# Building a nanobody against a mixed greasy and acidic patch

How does one protein surface grip another that is partly oily and partly charged? The target here is the Peptidase A2 domain-containing protein from Entotheonella. The site combines strands bearing methionine, leucine and isoleucine with polar serines and glutamines, exposed strand backbone, and several acidic side chains. A binder must cover the nonpolar parts, satisfy the polar ones and place its charges with care.

The binder is a nanobody, a single antibody domain that makes contact mainly through three loops, CDR1, CDR2 and CDR3. Everything below, structures and binding effects alike, is predicted by computation; nothing has been measured.

Target sequence: MQTFEIDPSQEIPLVTSRIYGPRGTRRVQLVFDTGAGKTQFHTPVLESIGYSATQAIQMLSMSGPAGPIQEGYSIMLQQIRVLGKTFAEVEVGVFDFDSLSEDGIDGLLGFDLIREFHLEMNGPRGELIVY

Starting nanobody: QVQLVESGGGVVQTGDSLMLSCTVSGHTVSIASMGWFRQTPRKQREFVAAILVRRDKTIYGNSVKGRFTVSRDNAKNMVYLRMNSLKPEDTAVYFCAVVLPNDGSSRGGFGPNYWGQGTQVTVSS

Folding the sequences together gives this model.
């Protein structure tokens, strides 16, 4: 059992993770988003550790209820460590999140990874508990 | 309702060039992405190339970068794939694909939701 803090005063739950690439590692701040089908990152974040569009696996699009369609692609991420677990060879989305990047948010932790955990969210205590 | 029709496939020799075309019709909303995939009998579909429409950016699979070019003609609603320096390994059925907006929100991203019938490209030794 491991407990992670989530700030209950924030409108969006955030988790800190570490991603691994050809030119190093980077700590990232991700939205905990069970409504996102695929984990995804802001383009410059992945480029900073050696990923590029030349490694694209698939074209992707993302739509929001209030915004224009965002176009992107997927790449194979070498590793991500999140909520105490390490995942290797994860297909992730790459999109431009300029407005989220201004708030220090690097991407979304999606259901593709979240579903691999036995989780409990204790909102009043600001805790995400992993069993 | 949405229809994609590929053309331009055929039999060519190693080192030749070929251009595929895809006509996209029947859509009532903006196309987000348009591109090409290919499939051989033994493998899952492989991404080849795409245009990210609003970003006006092209992306290429690693096996074709530098040899293939994707482009489009907005007036004709067509997307093209110019294939240069063809190799026997490029032999496949090539599919045109597009992404149109879904009914609902998708924060996780989604792949192509409309596909053509495919056109065969065969590259002889």
């Amino acid at each position: 059992m491991q407990t992670f803090e989530i700030d209950p005063s924030q409108e969006i739950p955030l988790v800190t993770s570490r991603i691994y690439g050809p030119r190093g590692t980077r700590r990232v701040q991700l939205v905990f988003d069970t409504g996102a089908g695929k984990t995804q990152f802001h383009t410059p974040v992945l480029e900073s550790i050696g990923y590029s569009a030349t490694q694209a696996i698939q074209m992707l699009s993302m739509s929001g209820p209030a915004g224009p369609i965002q176009e992107g692609y997927s790449i194979m991420l070498q590793q991500i460590r999140v909520l105490g677990k390490t995942f290797a060879e994860v297909e992730v989305g790459v999109f431009d999140f300029d407005s989220l990047s201004e708030d220090g948010i690097d991407g979304l932790l999606g259901f593709d990874l979240i579903r691999e955990f036995h989780l409990e969210m204790n909102g009043p205590r600001g805790e995400l508990i992993v069993y | 309702q949405v229809q994609l029709v590929e053309s331009g496939g055929g039999v060519v020799q190693t080192g030749d060039s070929l251009m595929l075309s895809c006509t996209v019709s029947g859509h009532t909303v903006s196309i987000a992405s348009m591109g090409w995939f290919r499939q051989t009998p033994r493998k899952q579909r492989e991404f080849v190339a795409a245009i990210l429409v609003r970003r006006d950016k092209t992306i290429y699979g690693n096996s074709v970068k530098g040899r293939f070019t994707v482009s489009r003609d907005n007036a004709k609603n067509m997307v093209y794939l110019r294939m240069n320096s063809l190799k026997p390994e490029d032999t496949a059925v090539y599919f045109c694909a597009v992404v149109l907006p879904n009914d609902g929100s998708s924060r996780g991203g989604f792949g192509p939701n409309y596909w053509g019938q495919g056109t065969q490209v065969t590259v002889s030794s």

Both chains are numbered sequentially from their first residue. In the starting model, CDR2 runs beside target E71, G72 and D96, while CDR3 crosses target M59, S61 and S63. Each trial changes the best design so far.

## Trial 1: A to Y at position 32, R to Y at 55, V to L at 98, G to Y at 104

What happens when CDR1, CDR2 and CDR3 all receive larger or more aromatic side chains, with R55 losing its charge?

Result: the predicted effect is strongly negative, and the starting design stays in place. Binder R55 begins with a salt bridge to target D96 and a backbone hydrogen bond to E71. A32, V98 and G104 make only light contact, near S61, M59 and S63 respectively. The variant has no reliably predicted placement. Tyrosine cannot replace arginine's positive charge opposite D96, which may contribute, but four mutations arrive together and none can be singled out.

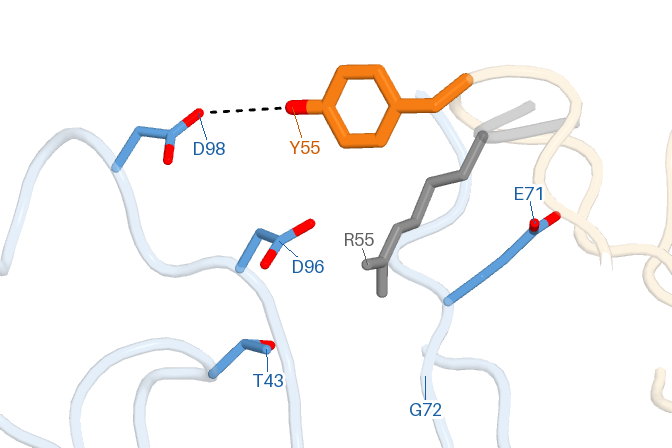
R to Y at binder position 55, near target E71, G72 and D96; the old side chain is gray, the new one orange and the target's residues blue. These views use one predicted model apiece and draw its polar contacts as dashes; the text goes by what most predictions agree on, which may be fewer bonds.

## Trial 2: L to N at position 52, V to S at 53

Can two neighboring nonpolar residues in CDR2 become small and polar?

Result: predicted binding is weaker, so neither mutation is kept. L52 starts out lying against target E71 and G72, and V53 offers a backbone hydrogen bond to E71. With N52 and S53, the model no longer settles on a dependable interface. Asparagine gives up leucine's nonpolar surface, a plausible part of the cost, though the pair is not separated.

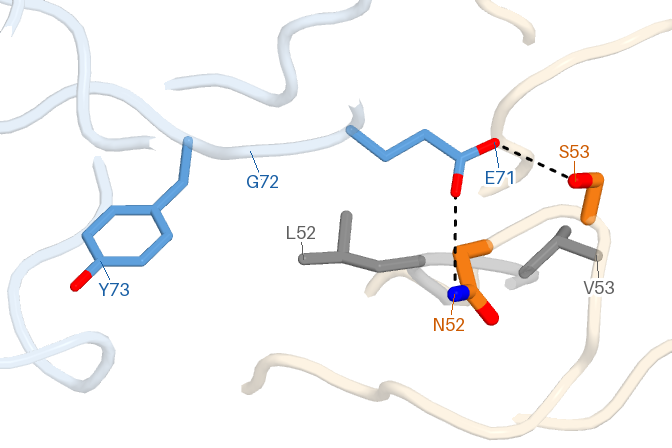
L to N at position 52 and V to S at position 53, beside target E71, G72 and Y73.

## Trial 3: L to Y at position 52, G to E at 111

What if position 52 in CDR2 becomes aromatic while CDR3 gains a negative charge at 111?

Result: the predicted effect is positive, and both mutations carry forward. Y52 now covers target M59 as well as E71, and its side chain hydrogen-bonds to the backbone of G72. E111 rests against Q58, although its charge sits near the like charge of E91. Elsewhere, S33 gains a hydrogen bond to E71, while R55 loses its salt bridge to D96. Tyrosine combines a ring with a polar hydroxyl, which probably suits this mixed spot; the share owed to E111 is unknown.

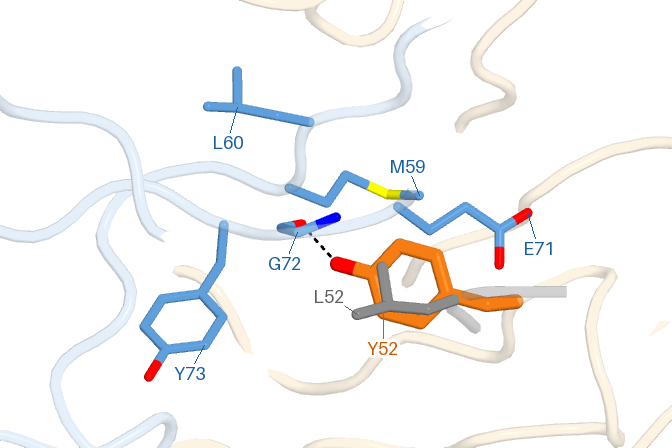
L to Y at position 52, with target M59, L60, E71 and G72 among the residues drawn.

## Trial 4: I to V at position 59, P to I at 101, S to V at 106, G to H at 108

How does the interface respond to one trimmed CDR2 side chain and three altered CDR3 positions?

Result: predicted binding is much weaker, and the best design so far is unchanged. Before the change, I59 nestles against target A53 and Y73. P101 and S106 make slight contact around S63, and G108 lies close to several residues, including K38, L60 and F95. No trustworthy arrangement emerges for the variant. Histidine is far bulkier than glycine and could crowd that spot, but the four mutations are not tested apart.

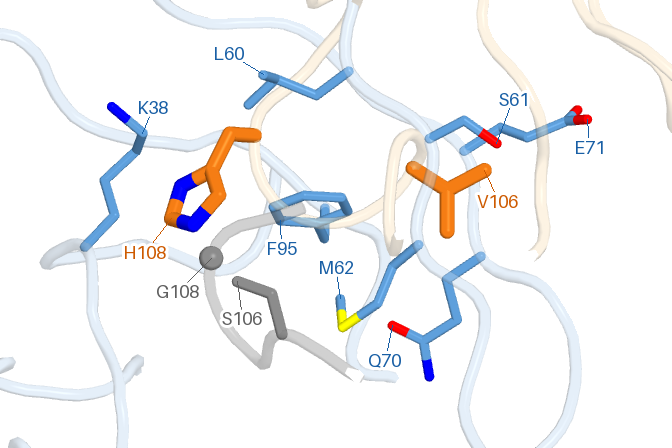
G to H at position 108 and S to V at position 106, near target K38, L60, M62 and F95, with the variant laid onto the earlier design's pose.

## Trial 5: Y to R at position 52, K to Y at 57

Can CDR2 trade its aromatic residue at 52 for a positive charge, and its positive charge at 57 for an aromatic residue?

Result: the predicted effect is strongly negative, and Y52 and K57 remain. Y52 had covered target M59 and E71 and bonded to the backbone of G72; K57 sat loosely near D96. Neither replacement has a reliable predicted position. Arginine could attract E71 but lacks tyrosine's ring, which may matter beside M59. The loss of lysine's charge near D96 is a second possible cost.

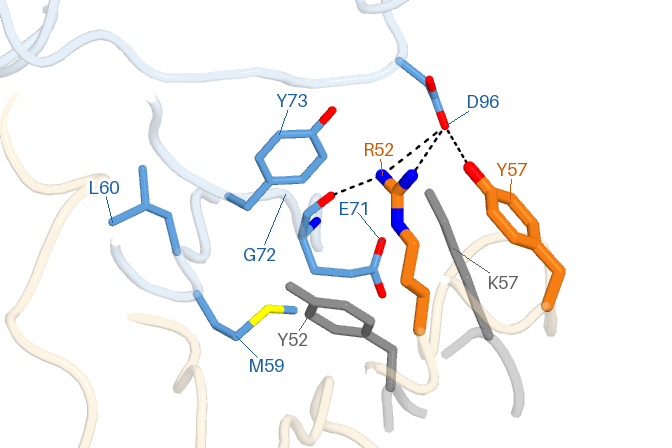
Y to R at position 52 and K to Y at position 57, near target M59, E71, G72 and D96.

## Trial 6: G to I at position 35, Y to T at 52

Does the site accept a branched side chain in CDR1 together with a small polar one at CDR2 position 52?

Result: predicted binding is much weaker, and neither mutation is adopted. G35 had only grazed target M59, whereas Y52 provided broad contact and a hydrogen bond to G72. The model cannot place the variant with confidence. Threonine keeps a hydroxyl but has no aromatic ring, a likely drawback at 52; isoleucine's added bulk at 35 may also play a part.

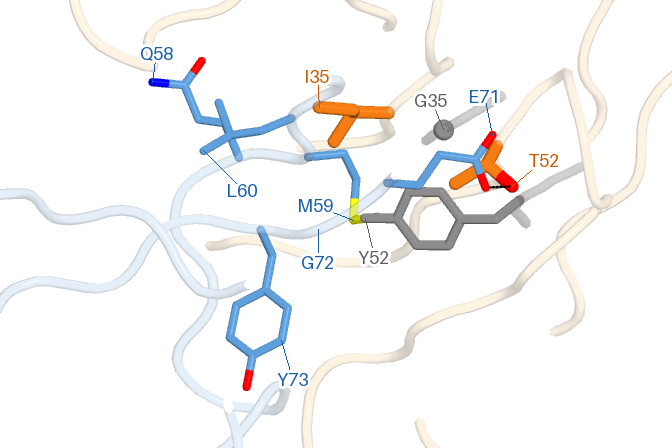
Y to T at position 52 and G to I at position 35, near target M59, L60, E71 and G72.

## Trial 7: R to S at position 55, F to W at 110

What follows when CDR2 position 55 becomes small and polar, and CDR3 position 110 takes a larger aromatic side chain?

Result: the predicted effect is positive, and both mutations enter the best design so far. R55 had no lasting target contact by this stage; S55 hydrogen-bonds to E71 through both backbone and side chain. W110 spreads over target K38, L60, S74, E91, V92 and G93, replacing F110's backbone pairing with S61. The whole pose shifts: N102 gains a backbone pairing with S63, while F37 loses contact with Q58 and M59. Serine's small polar side chain plausibly suits E71, but the two mutations share the credit.

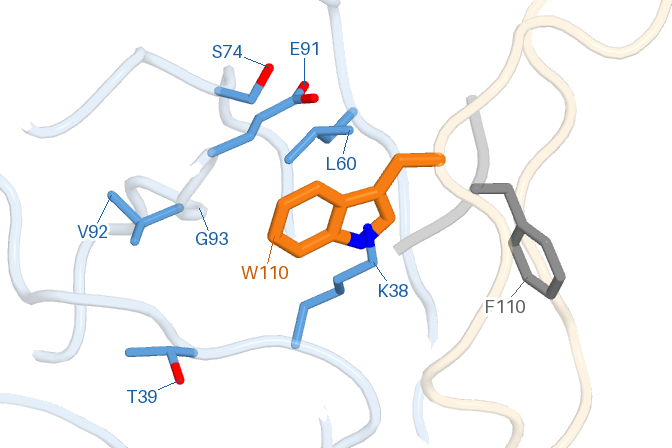
F to W at position 110, near target K38, L60, E91 and V92, with the old binder laid onto the new pose.

## Trial 8: R to L at position 54, I to F at 59

Can CDR2 give up a charge at 54 and take on a ring at 59?

Result: predicted binding is much weaker, so R54 and I59 stay. The R54 side chain had hydrogen-bonded to the backbone of target I69, while its own backbone bonded to E71. I59 had filled space beside A53 and Y73. The variant yields no dependable pose. Leucine's side chain cannot form the hydrogen bond that arginine's does, a reasonable partial explanation, with the effect of F59 left unresolved.

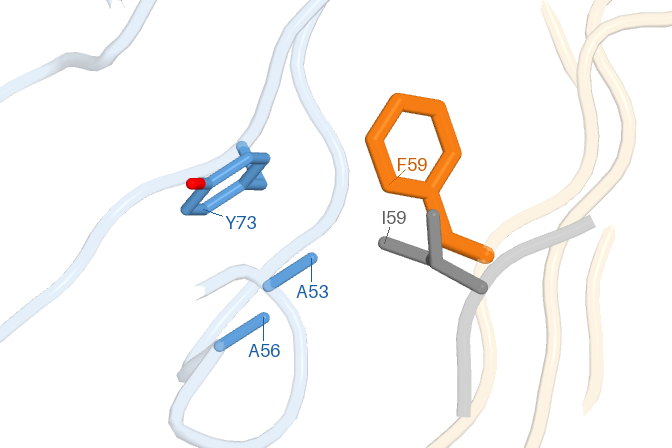
I to F at position 59, beside target A53, A56 and Y73.

## Trial 9: V to L at position 99, N to S at 102, G to Q at 109, W to R at 110

How does CDR3 behave when four of its residues change at once, including the tryptophan at 110?

Result: the predicted effect is positive, and all four mutations carry forward. L99 extends the contact of V99 from target M59 to L60 and S61. Q109 hydrogen-bonds to the backbone of K38 and lies against K38, M62 and F95. R110 gives up tryptophan's broad contacts but pairs with S61 through its backbone, while S102 loses N102's hydrogen bonds to S63. F37 also regains Q58 and M59. Leucine's larger nonpolar surface probably suits M59 and L60, though the gain belongs to the group.

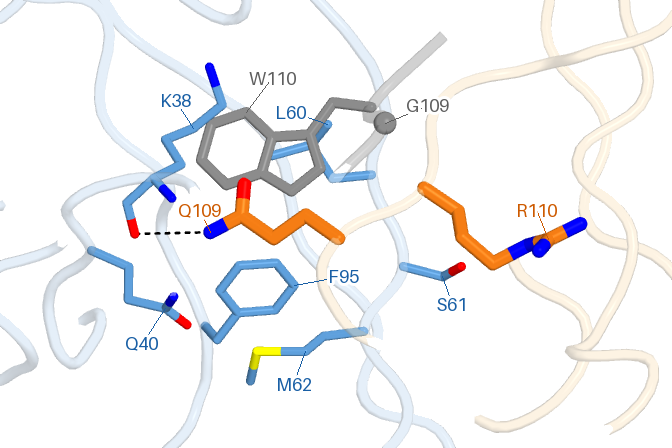
W to R at position 110 and G to Q at position 109, near target K38, L60, S61 and F95, with the old binder laid onto the new pose.

## Trial 10: A to S at position 32, P to A at 101

What do two modest substitutions, one in CDR1 and one in CDR3, do at the edge of the interface?

Result: predicted binding is weaker, and A32 and P101 are retained. S32 gains slight contact with target S61, I69 and E71, and A101 still brushes I69 as proline did. R54 no longer lies against E71. These small differences do not clearly explain the decline.

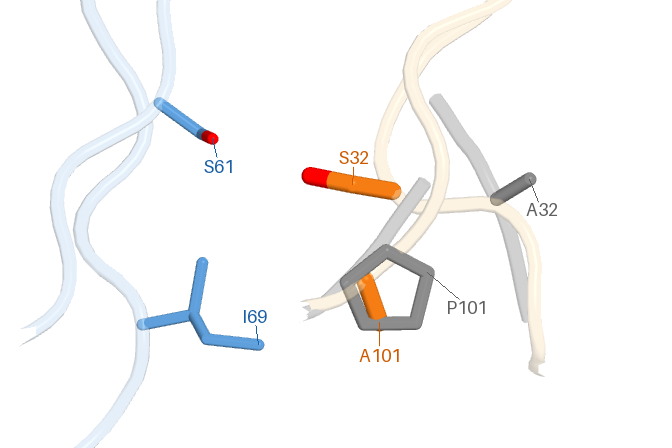
A to S at position 32 and P to A at position 101, near target S61 and I69.

## Trial 11: R to W at position 110, E to M at 111

Can CDR3 exchange two neighboring charged residues for nonpolar ones?

Result: the predicted effect is strongly negative, and R110 and E111 remain. W110 covers target K38, L60 and G93, but the backbone pairing with S61 disappears. M111 merely skims Q58, where E111 had rested against Q58 and L60. Q109 also loses its contact with K38 and M62. Removing the like charge near E91 brings no visible benefit in this pair; the contacts do not show which mutation costs more.

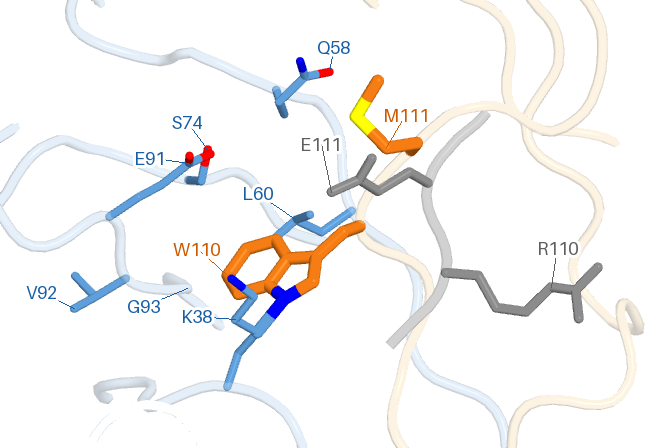
R to W at position 110 and E to M at position 111, near target K38, Q58, L60 and E91, with the old binder laid onto the new pose.

## Trial 12: P to A at position 101, N to L at 113

What if CDR3 loses a proline at 101 and gains a nonpolar side chain at 113?

Result: predicted binding is much weaker, and neither mutation is kept. P101 had only light contact with target I69, and N113 had no stable contact at all. The variant's placement is unreliable. So large a drop is not explained by the few contacts at these positions.

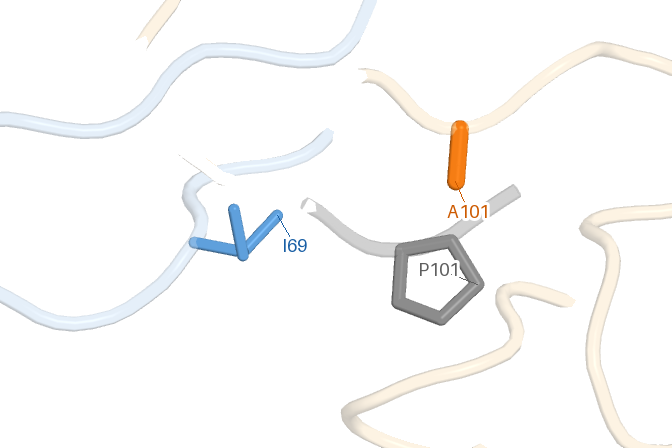
P to A at position 101, near target I69.

## Trial 13: P to A at position 101, E to M at 111

Does the same alanine behave differently when methionine replaces glutamate at 111?

Result: the predicted effect is negative, and the best design so far holds. Neither A101 nor M111 keeps a steady target contact. Y52 gains G72, but F37 loses M59, R54 loses E71 and Q109 loses M62. Losing E111's contact with Q58 and L60 may outweigh any relief from its like charge near E91, although P101 changes too.

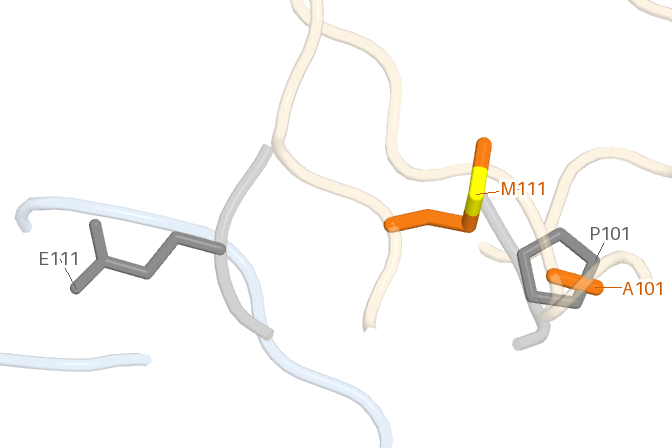
E to M at position 111 and P to A at position 101, with the old binder laid onto the new pose and no target residue close enough to be drawn.

## Trial 14: A to S at position 32, R to W at 110

What does tryptophan at CDR3 position 110 do when paired with serine in CDR1?

Result: predicted binding is much weaker, so A32 and R110 stay. W110 reaches target K38, L60, M62, V92 and G93, and S32 touches S61, I69 and E71 lightly. In exchange, R110's backbone pairing with S61 vanishes, F37 and Y52 both leave M59, and R54 leaves E71. The added aromatic surface apparently does not repay these combined losses.

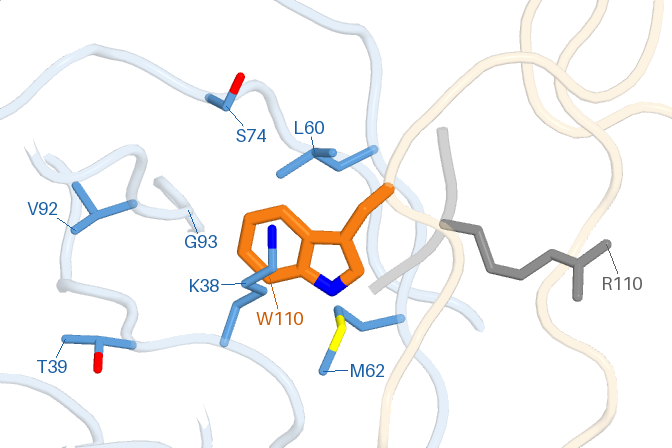
R to W at position 110, near target K38, L60, M62 and V92, with the old binder laid onto the new pose.

## Trial 15: R to W at position 110, N to L at 113

And if tryptophan at 110 is joined by leucine at 113, both in CDR3?

Result: the predicted effect is strongly negative, and nothing carries forward. R110 had paired with target S61 through its backbone, while N113 stood clear of the target. The model gives no reliable position for either new residue. Both mutations add nonpolar surface, but the contacts do not reveal why the pair fails.

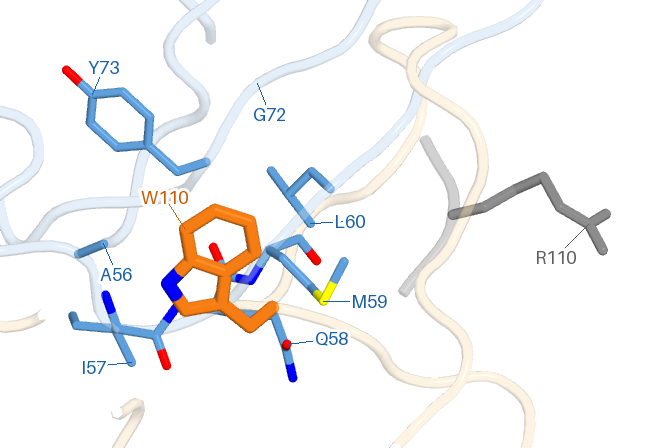
R to W at position 110, near target Q58, M59, L60 and Y73, with the variant laid onto the earlier design's pose.

## Trial 16: L to K at position 99, R to Y at 107, Q to G at 109, R to W at 110

How does CDR3 fare with a new charge at 99, an aromatic pair at 107 and 110, and no side chain at 109?

Result: predicted binding is much weaker, and the four original residues remain. K99 keeps target M59 but loses L60 and S61. Y107 moves from P65 to G37, G109 loses every steady contact, and W110 again covers K38, L60 and the strand around V92. The pose shifts, giving S102 a hydrogen bond to the backbone of S61 but costing G108 its pairing with S63. Lysine's charge is probably less suited than leucine to M59 and L60, one possible factor among four.

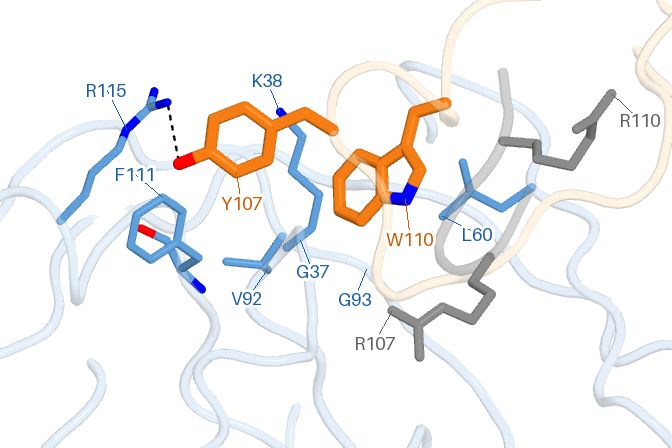
R to W at position 110 and R to Y at position 107, near target G37, K38, L60 and V92, with the old binder laid onto the new pose.

## Trial 17: G to P at position 35, S to I at 55

Can CDR1 take a rigid proline while CDR2 position 55 becomes nonpolar?

Result: the predicted effect is strongly negative, and G35 and S55 are kept. S55 had bonded to target E71 through both backbone and side chain; G35 had just reached M59. The variant cannot be placed reliably. Isoleucine's side chain cannot hydrogen-bond to E71, a likely contributor, while proline's effect remains unseparated.

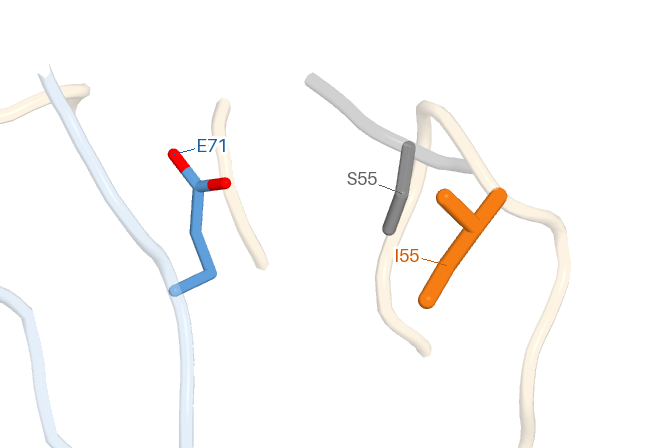
S to I at position 55, beside target E71.

## Trial 18: Y to F at position 52, Q to G at 109

What if position 52 keeps its ring but loses its hydroxyl, while CDR3 loses the glutamine side chain at 109?

Result: predicted binding is essentially unchanged, and the best design so far stays as it is. F52 still covers target M59 and E71 but loses the hydrogen bond to G72. G109 keeps only faint contact near L60, S61 and M62, and G108 loses its pairing with S63, while S102 gains M62. The retained ring may account for much of the tolerance at 52, though opposing effects from the two mutations could also cancel.

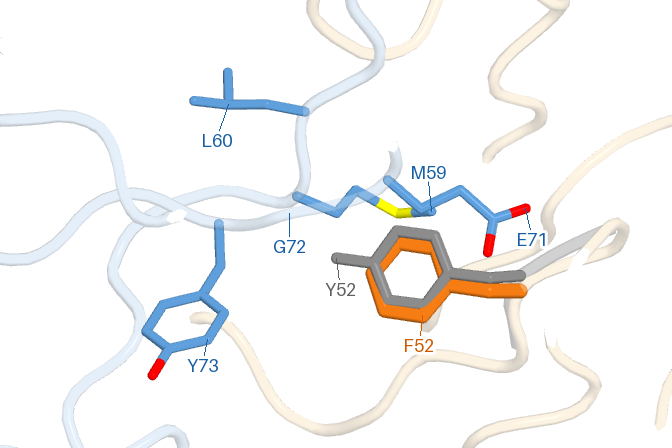
Y to F at position 52, near target M59, L60, E71 and G72.

## The best design overall

The best design is the one reached in trial 9. Its predicted binding is much stronger than the starting nanobody's, and its modelled interface is confident.

Final nanobody: QVQLVESGGGVVQTGDSLMLSCTVSGHTVSIASMGWFRQTPRKQREFVAAIYVRSDKTIYGNSVKGRFTVSRDNAKNMVYLRMNSLKPEDTAVYFCAVLLPSDGSSRGQREPNYWGQGTQVTVSS

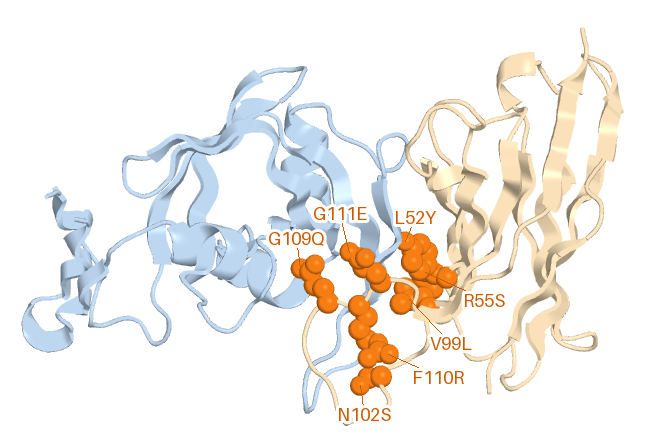
The whole final complex, with the target pale blue, the binder pale orange and the side chains that differ from the start shown as orange spheres.

## What this target wants from a binder

The predictions favor an aromatic residue at binder position 52, over target M59 and E71. Tyrosine also reaches the backbone of G72, and phenylalanine is tolerated alongside another mutation. Asparagine, arginine and threonine all appear in weaker designs, though never alone.

Around E71, the favored CDR2 pattern is arginine at 54 and small, polar serine at 55. Tyrosine and isoleucine at 55 both occur in failed combinations. K57 forms a salt bridge with D96 in the final model, so a positive charge there looks worth keeping. Isoleucine at 59 fits beside A53 and Y73; neither valine nor phenylalanine is supported there.

In CDR3, leucine at 99 suits the nonpolar surface of M59 and L60. R110 contributes through its backbone pairing with S61. Tryptophan at 110 accompanies a gain in an earlier background, but every return to it from the final design predicts much weaker binding, always with other mutations present. Glutamine at 109 makes good contacts, yet its loss is tolerated in one pair, so its importance is uncertain. Glutamate at 111 is favored over methionine in the pairs tried, despite the nearby negative charge of E91.

Finally, the predictions advise caution where contact is slight. Changes at G35, P101 and N113 never accompany a gain, even though these residues touch the target little or not at all. Broad new contact is not enough by itself: a mutation also has to leave the rest of the interface in place.